# Substitutions in a minibinder against Autophagy-related protein 17

The target was Autophagy-related protein 17 from Methanosphaera.

Target sequence: MDEGGICSNCNNELVVINNKIYIKNLYESLYAMNDSINTTMEDAQTTKEEIEFYLNHPSRIFMLSKSEKQKILNDISTQKKALVNFTDSLYDIVNDPIQVQALKSMDDIFGDMETKLNDALLMAREQMVITTQYESLVKSDDYKNTNAEFEVREYHEIIDNFYNGLLEEDIDDFEESKHELDCNPQLQDTFLNNVLDTEKELTSTKEILLNEFTTEKLYYLKQYDDVCGDIEEKLQRTYSKMDEILEVIDRIKTYINSLKNKEEVEDSNLSLNNGRVLDL

Starting minibinder sequence: MKKRLEKKLEMLEEELNELDTKSKRRSKVFDIISDMMKIIAKMGYGALSAKYQLKLLKLRRSLPTMDLDEIKEKVEEIVEEFMEKVEEEEE

This is the structural model for those sequences.
Amino acid sequence: MDEGGICSNCNNELVVINNKIYIKNLYESLYAMNDSINTTMEDAQTTKEEIEFYLNHPSRIFMLSKSEKQKILNDISTQKKALVNFTDSLYDIVNDPIQVQALKSMDDIFGDMETKLNDALLMAREQMVITTQYESLVKSDDYKNTNAEFEVREYHEIIDNFYNGLLEEDIDDFEESKHELDCNPQLQDTFLNNVLDTEKELTSTKEILLNEFTTEKLYYLKQYDDVCGDIEEKLQRTYSKMDEILEVIDRIKTYINSLKNKEEVEDSNLSLNNGRVLDL
Amino acid sequence: MKKRLEKKLEMLEEELNELDTKSKRRSKVFDIISDMMKIIAKMGYGALSAKYQLKLLKLRRSLPTMDLDEIKEKVEEIVEEFMEKVEEEEE
Repeated sequence: MDEGGICSNCNNELVVINNKIYIKNLYESLYAMNDSINTTMEDAQTTKEEIEFYLNHPSRIFMLSKSEKQKILNDISTQKKALVNFTDSLYDIVNDPIQVQALKSMDDIFGDMETKLNDALLMAREQMVITTQYESLVKSDDYKNTNAEFEVREYHEIIDNFYNGLLEEDIDDFEESKHELDCNPQLQDTFLNNVLDTEKELTSTKEILLNEFTTEKLYYLKQYDDVCGDIEEKLQRTYSKMDEILEVIDRIKTYINSLKNKEEVEDSNLSLNNGRVLDL
Repeated sequence: MKKRLEKKLEMLEEELNELDTKSKRRSKVFDIISDMMKIIAKMGYGALSAKYQLKLLKLRRSLPTMDLDEIKEKVEEIVEEFMEKVEEEEE
């Protein structure tokens, strides 16, 4: 028998740990098993805290669309399958006296793995129970028993902040710069690029708002109008203001492009009318 | 306020990189995103702030179905894009 060599009787690689000789493949298997159990138990605790958060805030689930809820249900199905596979694999080990003896042969390194496996099985069973409770919550349509005032106020704050901060300043900057634009092609290009960036951002934001505030979502949110204010009125006011700004942007683009075309025409006319200063 | 947002991004990276327990990370990510939304609102860049508040709200709503690495990437992308746009306006 050699230190960390190959056993001449069984052809297995050996490892020396704490002055004792072990089969290397068994050590590596138990190391991987111990790590997998630790990871699974940590994941289960994280999942449990996530579920408890939503069980305490059911309004977060009821505010989701049907497709978002279905994605959660699909993830729950995957989690349940993983828990079943995990418990089945551990159950087969803890009920096999030969495998239990192999675990005990390495108690000096890994501690009481038999107890650890049994504890992991209990945690997996508890996780299955709480995951089933979560599944029932996601499948429920009982939004009438949910206080969603916090979530509704967040939507109101976003709409209010957007409306109050809408781009009157960009309009003011254009009117202040209009005289300078007439004579400065570099300023024309800079202002046009800024206006195009603003148009892109407003158009993108409007699409995000339209996709968020579906008829179904608004029906739910409007139940809080007496407490939080008329959300649909705020939203329509914001859309109208965005459309006004986009219309002004279109006028700015037209104005700047007309300046560029006027310069091209004047240069061409001066070329053609050599010997005449102006051709009125 | 920009430095507060950078600090919240660093906190998110620290939470995602510490793997001792995943059980507290998603709820902490929820709180960090919520604080980022408040900071962006207080920075006061109008429609720009409101747009990125909404992006973070949608991301926070998706936390139950997101991979932890994906959460970090999406938050970083949203916050960095906002800060780039803020710097462009300040110049």

Nothing was measured experimentally; all structures and outcomes below are computed predictions.

## Tyr52Arg

Checked in silico, Tyr52Arg looked like a downgrade in predicted binding. Binder Tyr52, in helix 3, had no stable contact with the target. The arginine formed a salt bridge with target Glu201, but binder Gln53 lost its hydrogen bond to target Asn161. The new charge pair may have been worth less than that bond. The starting design remained the parent sequence.

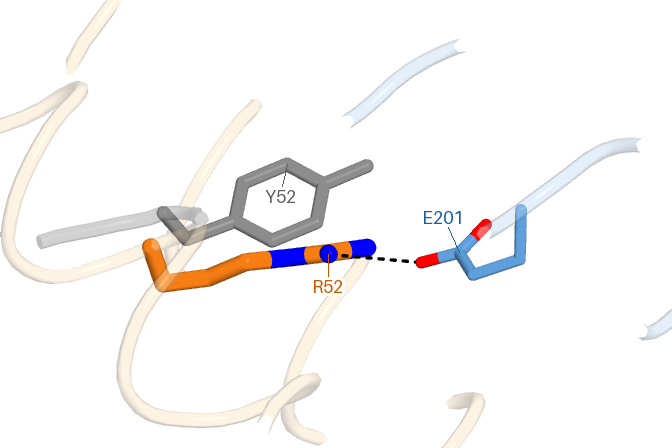
Tyr52Arg, with the old side chain in gray, the new one in orange and target Glu201 in blue. Each close-up shows one of several predicted models, with close polar atoms joined by dashes; the text counts only contacts that most of the models share.

## Ser23Ala

Mutant Ser23Ala was annotated as roughly affinity-preserving in the prediction. In helix 2, binder Ser23 had made a backbone hydrogen bond with target Thr46 and rested against Glu49; alanine lay against target Glu49 and Glu50. Elsewhere, binder Met37 gained contact with target Glu154, while binder Leu57 lost target Ile158. The hydrogen bond seemed dispensable or easily offset. The substitution was not kept.

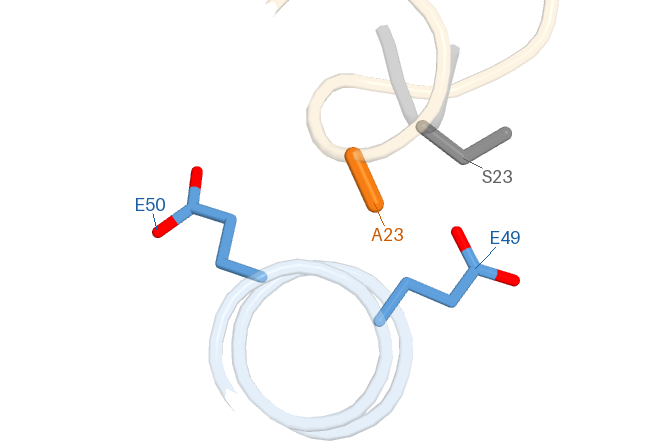
Ser23Ala near target Glu49 and Glu50, with the old binder superimposed on the new pose.

## Arg60Ala

Arg60Ala was expected to weaken binding severely and was dropped. Binder Arg60, in helix 3, had formed a salt bridge with target Glu154. The mutant could not be placed reliably on the target, so its contacts were unknown. Alanine has neither the charge nor the reach of arginine, suggesting that an anchoring interaction had been removed.

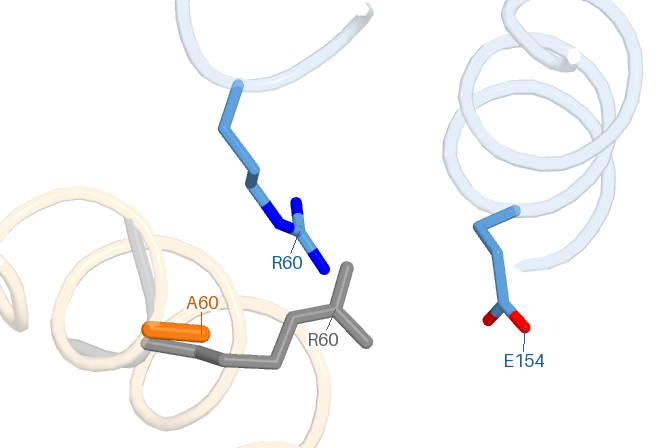
Binder substitution Arg60Ala, shown with the target's Glu154 and its own Arg60.

## Pro64Glu

With Pro64Glu introduced, the modelled affinity fell. Binder Pro64, in the loop after helix 3, had rested on target Tyr54, and glutamate contacted both Tyr54 and Phe53. Binder Phe30 and Ala41 gained contacts, but binder Arg26, Leu57 and Arg61 lost their packing against target Glu50, Ile158 and Leu64, respectively. Proline's rigid, nonpolar ring probably suited this aromatic patch better than a flexible acid, and it was retained.

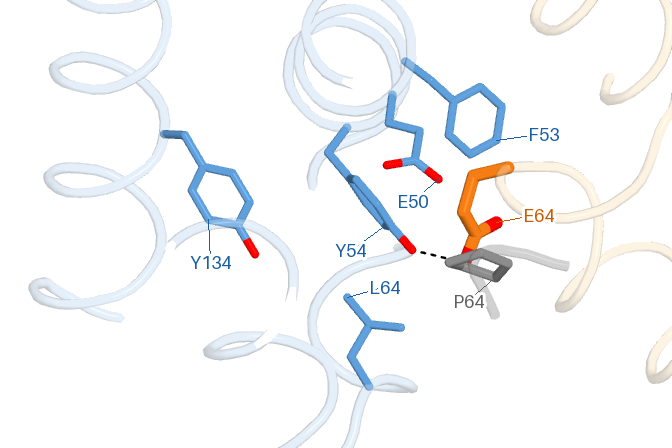
Pro64Glu with target Phe53, Tyr54 and surrounding residues.

## Leu63Asp

Leu63Asp, compared with the parent sequence, was predicted to reduce affinity sharply. Binder Leu63, at the end of helix 3, had only grazed target Tyr54. Aspartate formed a salt bridge with target Lys71 but also sat near the negative Asp75. Binder Arg61 lost its packing against target Leu64, as did binder Thr65 against target Ile72. Repulsion and disturbed packing plausibly outweighed the bridge, and leucine stayed.

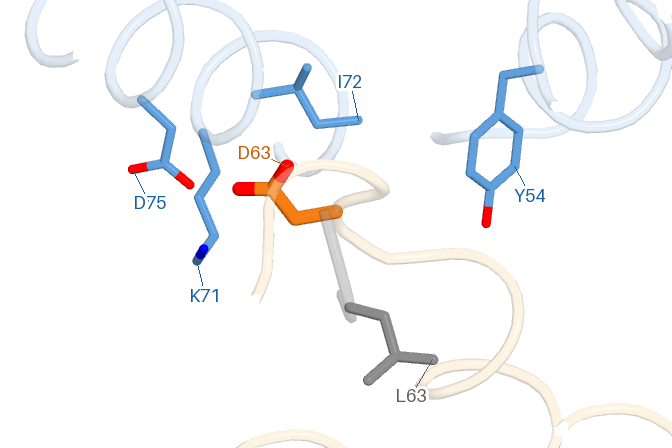
Leu63Asp with target Tyr54, Lys71, Ile72 and Asp75.

## Gln53Tyr

An in silico check of Gln53Tyr pointed to a major downgrade in predicted binding. Binder Gln53, in helix 3, had both lain against target Ile158 and hydrogen-bonded to Asn161. No trustworthy binding arrangement emerged for the mutant. A bulky ring may have been unable to fit there while reproducing the amide's hydrogen bond. The mutant was discarded.

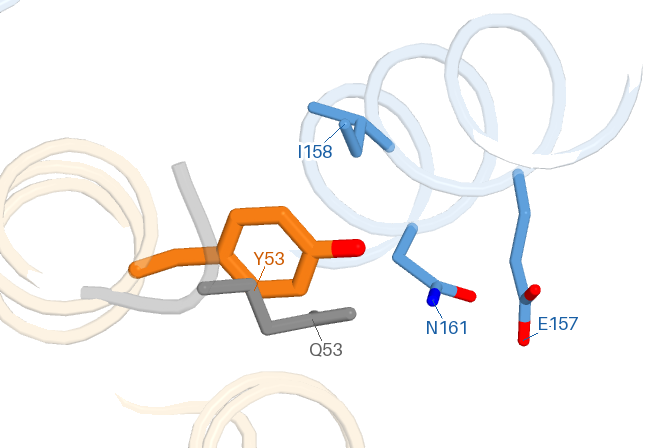
Gln53Tyr with target Glu157, Ile158 and Asn161.

## Leu57Tyr

The prediction marked mutant Leu57Tyr as affinity-lowering. Binder Leu57, in helix 3, had packed against target Tyr155 and Ile158. Tyrosine kept those contacts and added a hydrogen bond to Tyr155, yet binder Gln53 lost its packing against target Ile158. The larger ring may have disturbed this neighbour one helical turn away. The parent sequence was unchanged.

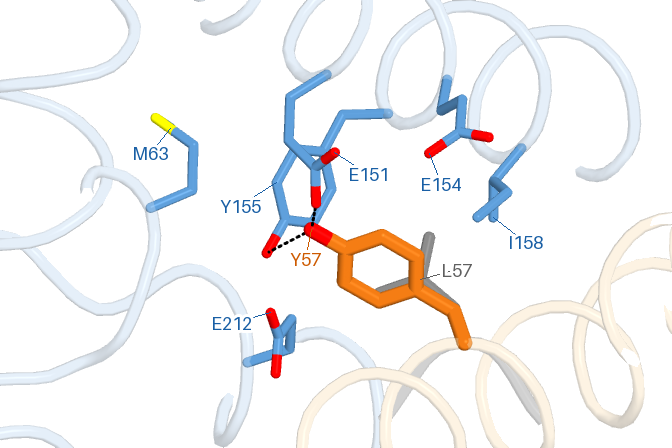
Leu57Tyr among target residues including Glu154, Tyr155 and Ile158.

## Ala50Met

Ala50Met was expected to weaken binding and was not carried forward. Binder Ala50, in helix 3, had sat against target Asn161 and Phe162. Methionine reached target Ile158, Phe162, Thr205 and Leu209, but the binder shifted. Its Gln53 lost the hydrogen bond to target Asn161, and its Leu57 came off target Ile158. The long side chain apparently gained local packing by displacing the rest of the helix.

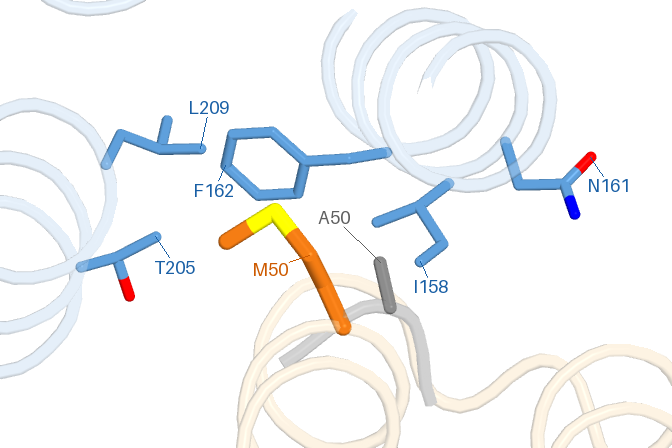
Ala50Met with target Ile158, Asn161, Phe162, Thr205 and Leu209.

## Leu57Ala and Lys85Ala

With Leu57Ala and Lys85Ala introduced, the computed affinity fell steeply. Binder Leu57 had covered target Tyr155 and Ile158, whereas alanine hardly reached Tyr155. In helix 4, binder Lys85 had formed a salt bridge with target Glu201, and its replacement made no lasting contact. Lost hydrophobic packing, lost charge pairing or both could have been responsible. Neither substitution was kept.

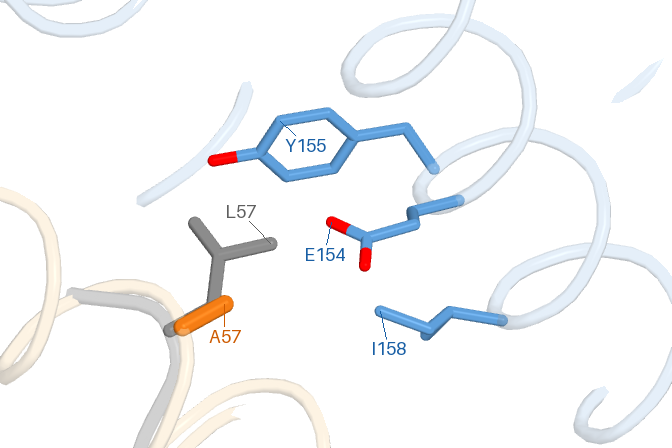
Leu57Ala with target Glu154, Tyr155 and Ile158.

## Gln53Tyr and Lys58His

Relative to the parent sequence, Gln53Tyr with Lys58His was predicted to reduce affinity greatly, and the pair was dropped. Binder Lys58, in helix 3, had only brushed target Glu212, while binder Gln53 had engaged target Ile158 and Asn161. The mutant's position on the target was too uncertain for contacts to be read. Gln53Tyr alone had behaved similarly, so histidine offered no evident rescue, and its own effect remained unknown.

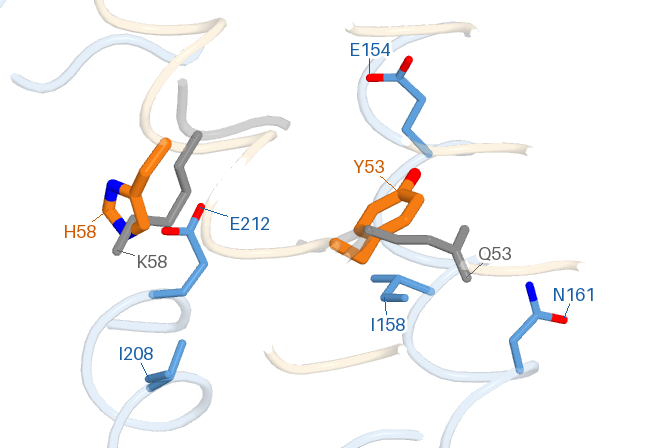
Gln53Tyr and Lys58His with target Glu154, Ile158, Asn161, Ile208 and Glu212.

## Ser23Phe and Arg61Phe

Checked together in silico, Ser23Phe and Arg61Phe looked like a downgrade in expected binding. Binder Arg61, in helix 3, had formed salt bridges with target Glu68 and Glu212, hydrogen-bonded to Tyr155 and leaned on Leu64, despite the like charge of target Lys217 nearby. Phenylalanine offered only packing against target Met63 and Tyr155.

Binder Phe23 skimmed target Gln45 and Glu49 without serine's bond to Thr46, and binder Leu54 gained contact with target Phe162. Losing arginine's polar network seemed the likelier cost, although neither substitution was tried alone. Both were set aside.

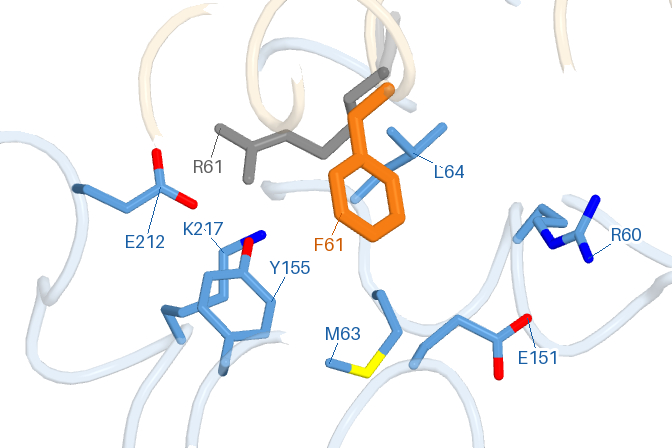
Arg61Phe among target residues including Met63, Leu64, Tyr155, Glu212 and Lys217.

## Arg61Lys

Mutant Arg61Lys was annotated as lowering the predicted affinity. Lysine touched target Met63 and remained near the positive Lys217, but lacked arginine's links to target Leu64, Glu68, Tyr155 and Glu212. Binder Ser23 gained a hydrogen bond to the backbone of target Glu49. Positive charge alone appeared insufficient at position 61, perhaps because arginine's broad guanidinium group can engage several partners at once. Arginine was retained.

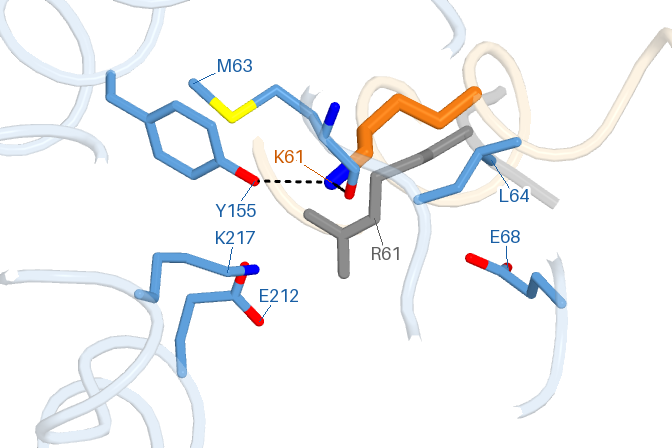
Arg61Lys with target Met63, Leu64, Glu68, Tyr155, Glu212 and Lys217.

## Ala47Met

Ala47Met was expected to improve binding. Binder Ala47, in helix 3, had scarcely reached target Phe162 and Gly165. Methionine settled against target Phe162, Leu166 and Leu202. Binder Leu54 also gained contact with target Phe162, and binder Thr65 made a backbone hydrogen bond with target Lys71. The flexible, nonpolar side chain probably filled a hydrophobic site that alanine had left vacant. This mutant became the parent sequence.

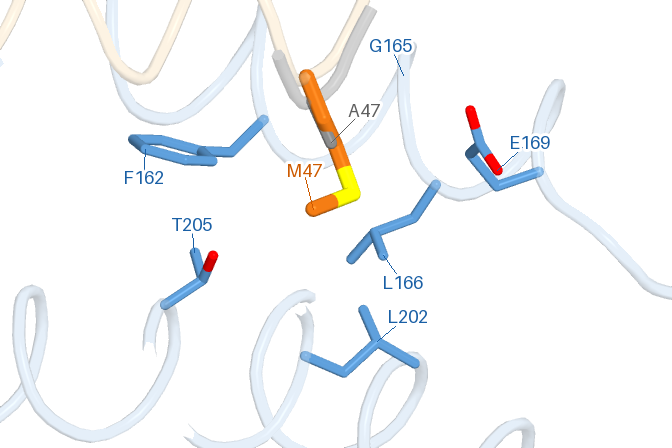
Ala47Met among target residues including Phe162, Gly165, Leu166 and Leu202.

## Met37Ile and Ala50Gly

With Met37Ile and Ala50Gly added to the new parent sequence, the predicted affinity rose. Binder position 37, in helix 2, made only glancing contact with target Glu154 before and after. Binder Gly50 lightly touched target Ile158, Asn161 and Phe162, where alanine had packed against Asn161 and Phe162. Target Asn161 gained a backbone hydrogen bond with binder Ala41 and packing from binder Ser49.

The recently gained contacts of binder Leu54 and Thr65 disappeared, as did that between binder Leu57 and target Ile158. Glycine may have allowed a closer approach around target Asn161, but these mixed changes did not clearly explain the gain, and neither substitution could be credited alone. Both joined the parent sequence.

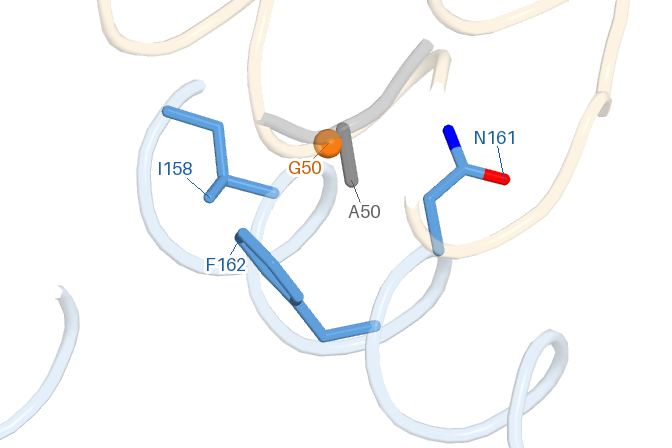
Ala50Gly with target Ile158, Asn161 and Phe162.

## Arg60Pro

Arg60Pro, compared with the parent sequence, was predicted to reduce affinity drastically and was rejected. As with alanine at this position, the side chain that paired with target Glu154 was gone, and no dependable bound arrangement was found. Proline could also have distorted helix 3, but the missing salt bridge was a likely cause common to both mutants.

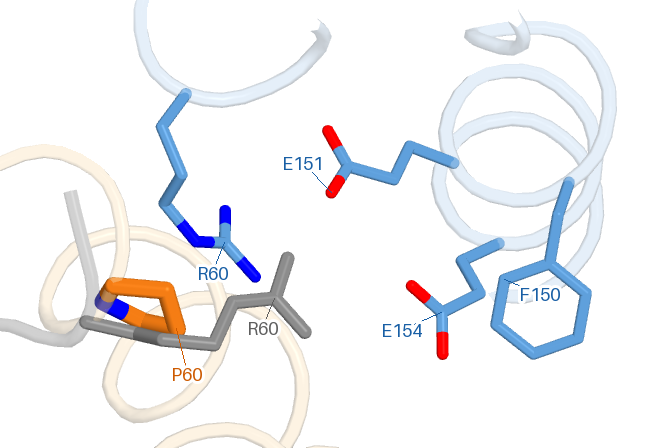
Binder substitution Arg60Pro with the target's Arg60, Phe150, Glu151 and Glu154.

## The resulting design and the target's preferences

The best design carried Met37Ile, Ala47Met and Ala50Gly. It was predicted to bind far better than the starting design, with a confidently modelled interface.

Final sequence: MKKRLEKKLEMLEEELNELDTKSKRRSKVFDIISDMIKIIAKMGYGMLSGKYQLKLLKLRRSLPTMDLDEIKEKVEEIVEEFMEKVEEEEE

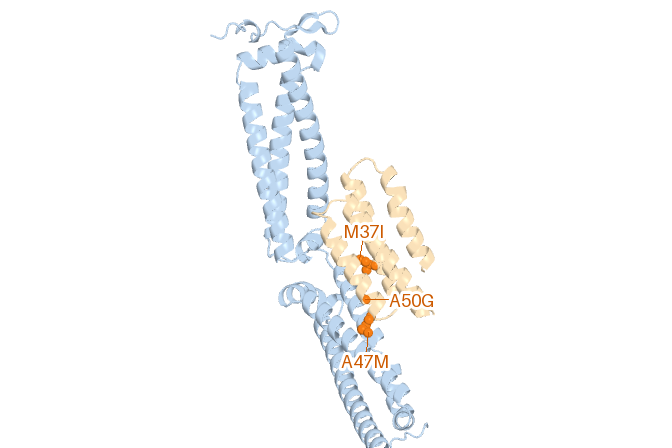
The whole final complex, with the target in pale blue, the binder in pale orange and the substitutions Met37Ile, Ala47Met and Ala50Gly as orange spheres.

The predictions favored an interface carried by binder helix 3. Its polar anchors appeared to be Arg60, paired with target Glu154; Arg61, linked to target Tyr155 and Glu212; and Gln53, hydrogen-bonded to target Asn161. For packing, they favored a long hydrophobic side chain at binder position 47, facing target Phe162, Leu166 and Leu202, along with leucine at 57 against target Tyr155 and proline at 64 against target Tyr54. Position 50 did best when small, although glycine was tried only alongside Ile37.

The predictions argued against replacing either arginine, even with lysine at 61, and against extra bulk at binder positions 50, 53 and 57. They also disfavored acids at 63 and 64 and arginine at 52. On this target, a new salt bridge or hydrogen bond was often a poor trade when it disturbed the contacts that helix 3 already made.